Biochemist: A cysteine sits among the valines and leucine of this site, on the strands of a bacterial DUF503 domain-containing protein.

The target sequence is: MTIGLLEVKIKIDNSHSLKEKRMILRSLKERLRNKFNIAISEVGEQDKWQISQLCLVSVNTDKRFLNSLLCKIMEFIQNFPQIEVIDYHTEFI

The starting nanobody is: QVQLQESGGGLVQAGGSLRLSCAASAATSQFLLMGWYRQAPGKERAAAAAAFYFGFTVAADSVKGRFTISRDNAKNTVYLQMNSLKPEDTAVYYCAARGIGISGAYYWGQGTQVTVSS

Numbering is sequential along each chain, with no antibody scheme. How do they meet?

Structural biologist: Every structure and binding outcome here is a prediction from modelling, not a measurement. The binder's L32 and F54 flank that cysteine, target C55. CDR2 covers a largely hydrophobic surface, while CDR3 reaches target E7 and E91. Each candidate carries substitutions in the binder and is compared with the incumbent, the best design so far.

Biochemist: What does Y53F+F54V do in CDR2?

Structural biologist: It is predicted to bind more weakly. In the incumbent, Y53 hydrogen-bonds to the backbone of target V43, and F54 lies against target S41, V43 and C55. The candidate loses a hydroxyl and a ring, but its pose is too uncertain to show which matters.

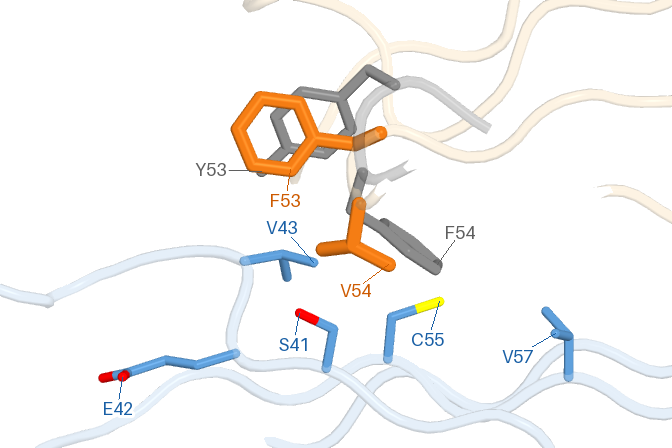
Y53F+F54V near target S41, V43 and C55, with old side chains gray, new ones orange and target residues blue. Only one of the repeated predictions is pictured each time, with dashes for its possible hydrogen bonds; the description keeps to bonds found in a majority of the models.

Biochemist: And F52R+V58R, also in CDR2?

Structural biologist: Predicted affinity is far lower. F52 originally rests on target V57, and V58 on target M1, I3 and V59. No reliable pose emerges, but burying charges against such nonpolar groups would plausibly be costly.

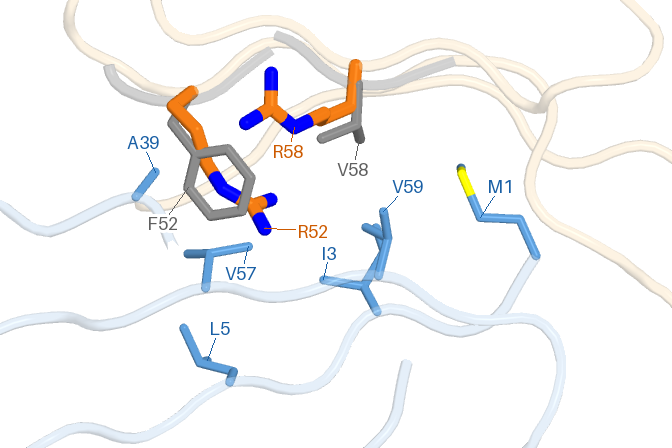
F52R+V58R laid onto the incumbent's pose, near target M1, I3, V57 and V59.

Biochemist: What about F52R+Y106R?

Structural biologist: That is computed to be strongly unfavorable. Besides F52, it replaces CDR3's Y106, which hydrogen-bonds to target E91 and touches target I93. The placement is again uncertain. F52R is common to both large losses, making it a suspect, though it never appears alone.

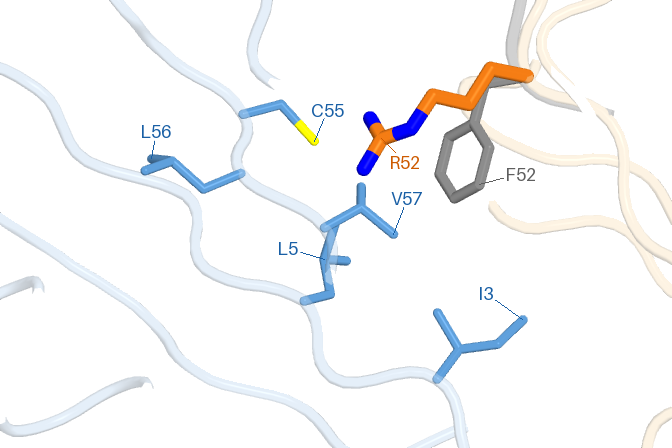
F52R laid onto the incumbent's pose, near target L5, C55 and V57.

Biochemist: How does F52Y+Y53N fare?

Structural biologist: It is predicted to bind more weakly. Tyrosine keeps the ring at 52 but brings a hydroxyl toward the hydrophobic surface around target V57, while asparagine removes the ring beside target V43. Without a dependable pose, I cannot separate their effects.

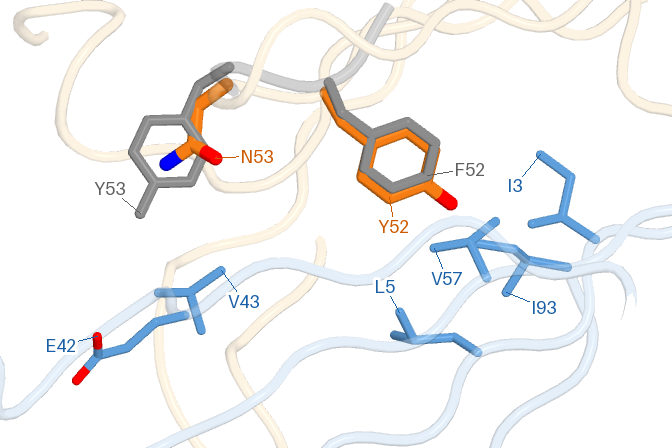
F52Y+Y53N near target I3, L5, V43 and V57.

Biochemist: What happens with L32W+Y53F?

Structural biologist: Predicted affinity is lower. L32, in CDR1, nestles against target L5 and C55, where tryptophan may be too bulky. That is only an inference, since the model cannot place this candidate with confidence.

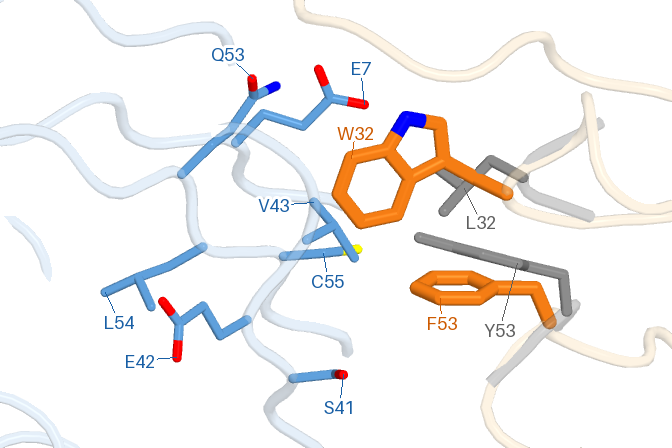
L32W+Y53F near target E7, V43 and C55.

Biochemist: And L32W+Y53P?

Structural biologist: The pair is computed to be unfavorable. W32 keeps target C55 but loses L5, and P53 makes no lasting contact, giving up the hydrogen bond to target V43. The binder's G101 gains a backbone hydrogen bond to target E7, apparently too little to compensate.

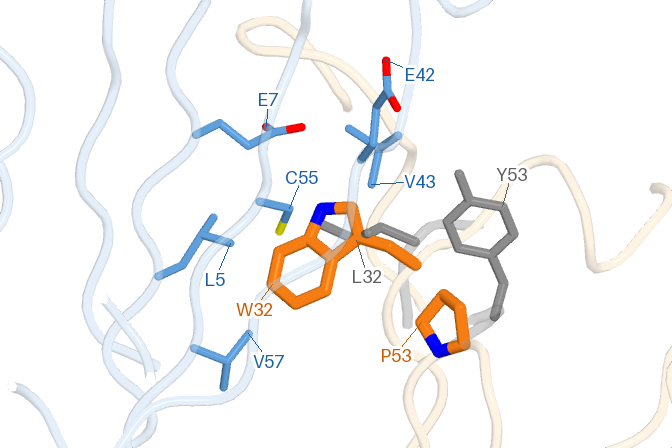
L32W+Y53P near target L5, E7, V43 and C55.

Biochemist: What comes of L32T+R98G?

Structural biologist: Weaker binding is predicted. The shorter, more polar T32 only grazes target C55. Glycine in CDR3 removes R98's salt bridges to target E7 and E91, and the binder's Y106 loses its hydrogen bond to E91. Hydrophobic and electrostatic contacts go together, so either could be responsible.

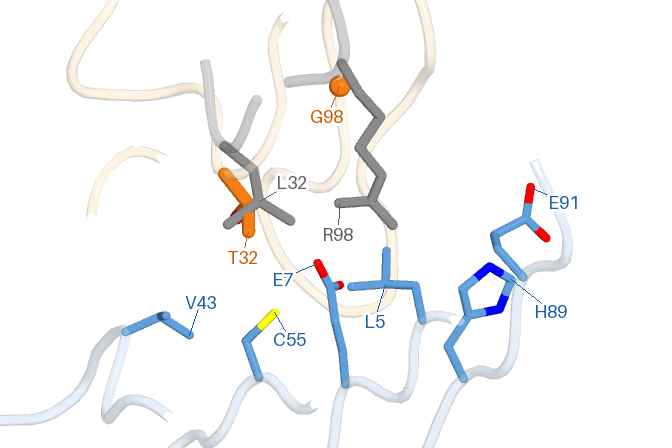
L32T+R98G near target L5, E7, C55 and E91.

Biochemist: How about Y53F+F54Y?

Structural biologist: This candidate is predicted to bind more weakly. F53 merely brushes target S41 and V43, without the hydrogen bond. Y54 retains target S41 but loses V43 and C55, perhaps because its hydroxyl fits poorly there. The binder's I102 also slips off target E7.

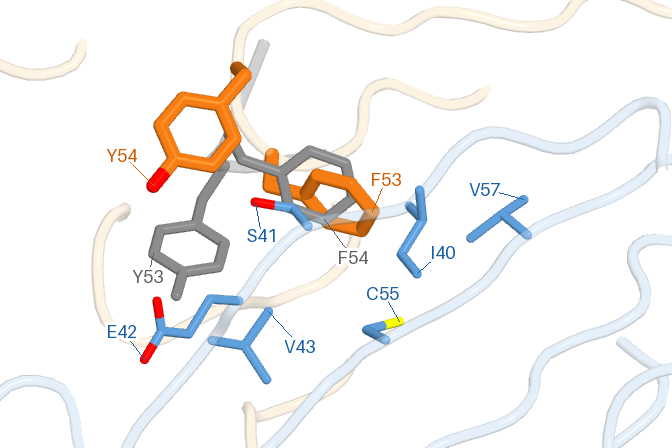
Y53F+F54Y near target S41, V43 and C55.

Biochemist: What does Y53N+S103G give?

Structural biologist: Predicted affinity is higher, so this becomes the incumbent. N53 hardly reaches target V43, showing that the tyrosine's hydrogen bond is dispensable here. In CDR3, S103 only skimmed target E7 and H89, whereas G103 hydrogen-bonds to E7 through its backbone. Glycine's flexibility may help the loop settle, although neither substitution is isolated.

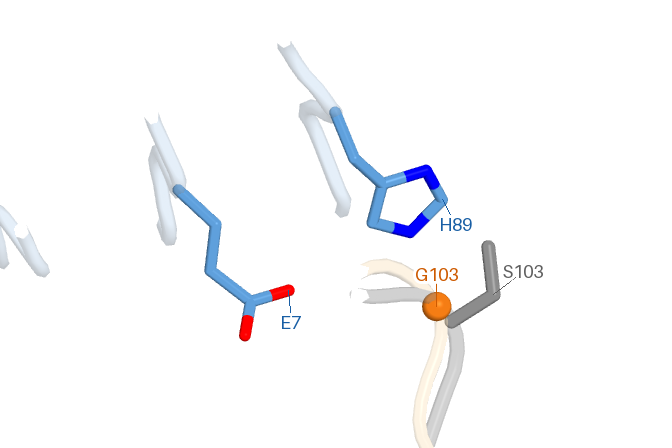
S103G near target E7 and H89.

Biochemist: On that background, what about R98K+Y106S?

Structural biologist: It is predicted to bind more tightly, and both substitutions carry forward. K98 preserves the salt bridges to target E7 and E91 and adds contact with target L5. S106 gives up tyrosine's hydrogen bond and packing, staying only loosely near E91. Meanwhile the binder's framework A47 gains contact with target M1 and I3, including a backbone-to-backbone hydrogen bond with M1. The nanobody may be seating itself differently.

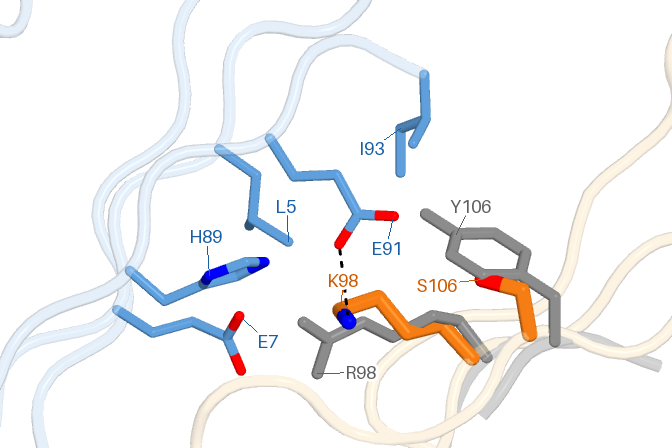
R98K+Y106S near target L5, E7, E91 and I93.

Biochemist: And G101T+G103E in CDR3?

Structural biologist: That is computed to be very unfavorable. T101, like the glycine, makes little contact. E103 loses the backbone hydrogen bond to target E7 and puts a negative charge near it, which may repel. The binder's K98 loses its salt bridge to E7, and L32 leaves target L5 and V43. New contacts from the binder's F52 and I102, including an I102 backbone bond to E7, do not appear to compensate.

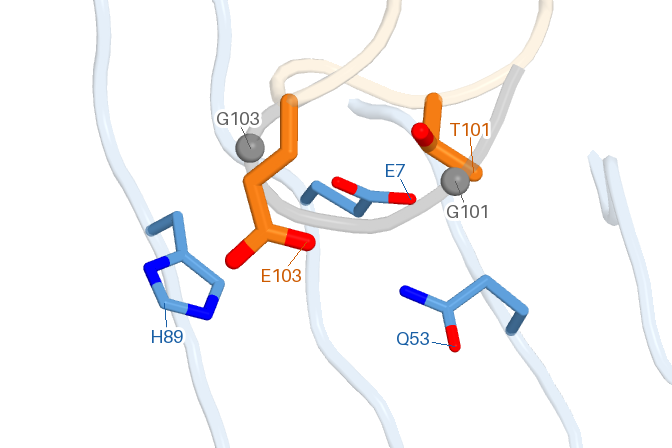
G101T+G103E near target E7, Q53 and H89.

Biochemist: What is the result for F56Y+G101S?

Structural biologist: Predicted affinity rises, making this the incumbent. In CDR2, Y56 covers target A39 and V57 just as phenylalanine did, and S101 stays at the fringe of target E7 and Q53. The gains lie elsewhere: the binder's F52 reaches target C55, K98 presses against target E91, and I100 forms a backbone hydrogen bond to target Q53. The substituted residues' own contacts do not explain the result.

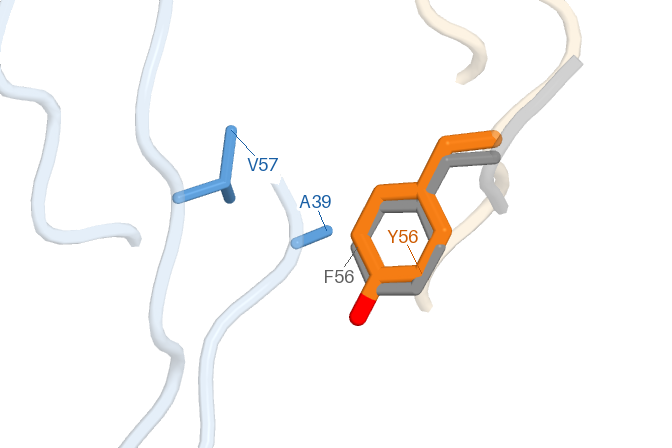
F56Y near target A39 and V57.

Biochemist: How does F54L+K98Q compare?

Structural biologist: It is predicted to bind far more weakly. Leucine removes the ring spanning target S41, V43 and C55, and neutral glutamine cannot form salt bridges with target E7 and E91. Either could matter, and the modelled pose is unreliable.

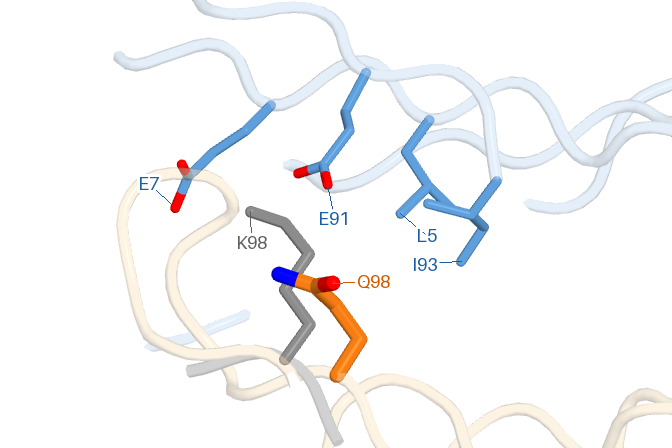
K98Q near target L5, E7 and E91.

Biochemist: What about F54M+I100F?

Structural biologist: Predicted affinity drops sharply. M54 holds only target S41. F100 keeps the backbone bond to target Q53 and reaches V43, but the binder's L32 loses that valine and L33 loses target I93. The binder's F52 trades target C55 for I3. Coverage around the cysteine thins, which may explain the loss.

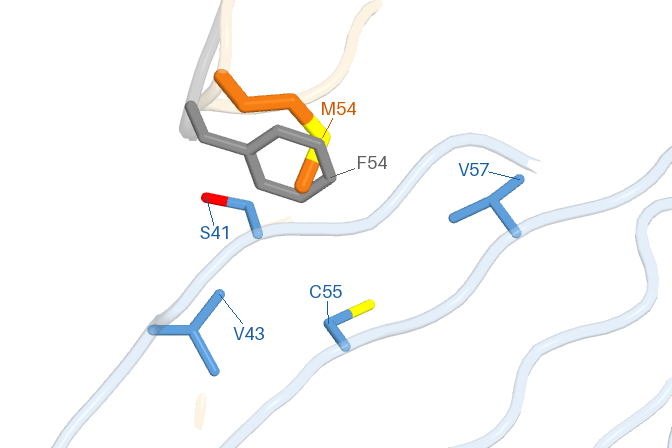
F54M near target S41, V43 and C55.

Biochemist: And A50T+G103S?

Structural biologist: The combination is computed to be unfavorable. In CDR2, T50 meets target I3 more fully than alanine did, while S103 keeps the backbone bond to target E7 and adds contact with H89. However, the binder's L33 and Y37 lose target I93, and A47 no longer rests against target M1. The local gains seem to cost contacts elsewhere.

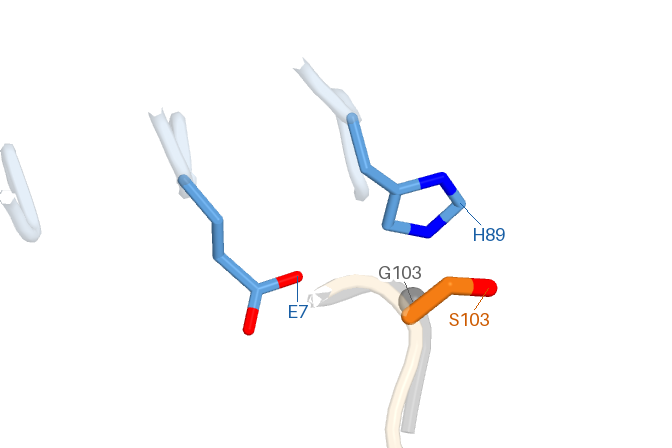
G103S near target E7 and H89.

Biochemist: What does N53M+F54M do?

Structural biologist: Much weaker binding is predicted. M53 makes fuller contact with target V43 than asparagine did, and M54 keeps target S41 and V43 but misses C55. A flexible chain may be a poor replacement for the flat ring, though both substitutions could contribute.

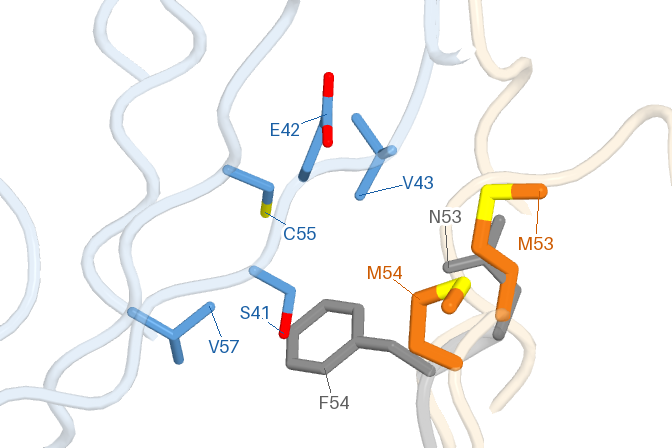
N53M+F54M near target S41, V43 and C55.

Biochemist: Which design comes out best overall?

Structural biologist: The incumbent carrying Y53N+F56Y+R98K+G101S+S103G+Y106S. It is predicted to bind far more tightly than the start, with a confidently modelled interface.

Its sequence is: QVQLQESGGGLVQAGGSLRLSCAASAATSQFLLMGWYRQAPGKERAAAAAAFNFGYTVAADSVKGRFTISRDNAKNTVYLQMNSLKPEDTAVYYCAAKGISIGGASYWGQGTQVTVSS

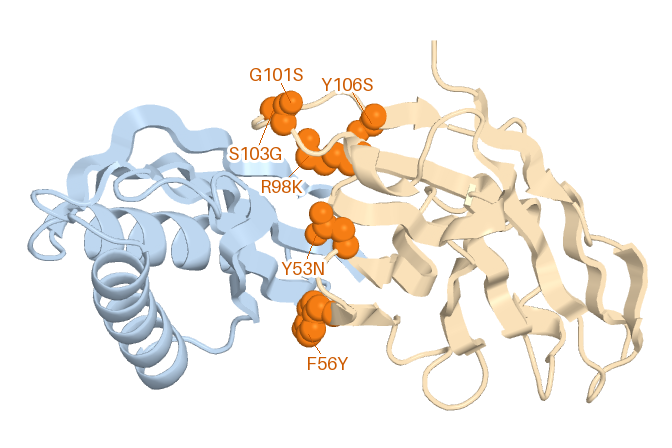
The whole final complex, with the target pale blue, the binder pale orange and side chains that differ from the start as orange spheres.

Biochemist: So what does this target want from a binder?

Structural biologist: The predictions favor hydrophobic cover around target C55, supplied by the binder's L32, F52 and F54. An aromatic residue at binder position 56 suits target A39 and V57. The binder's A47, V58 and A60 gather around target M1, while L33 and Y37 meet target I93.

At the acidic patch, they favor a positive side chain at binder position 98, lysine in the best design, bridging target E7 and E91. The CDR3 backbone supplies hydrogen bonds from I100 to target Q53 and from G103 to target E7, with I102 lying across target E7, V8, K9 and Q53. Small polar residues are tolerated at binder positions 53, 101 and 106.

The predictions argue against arginine facing the hydrophobic surface, glutamate beside target E7, removing the charge at 98, and replacing L32 or F54. Because the substitutions come in pairs, these preferences remain inferences.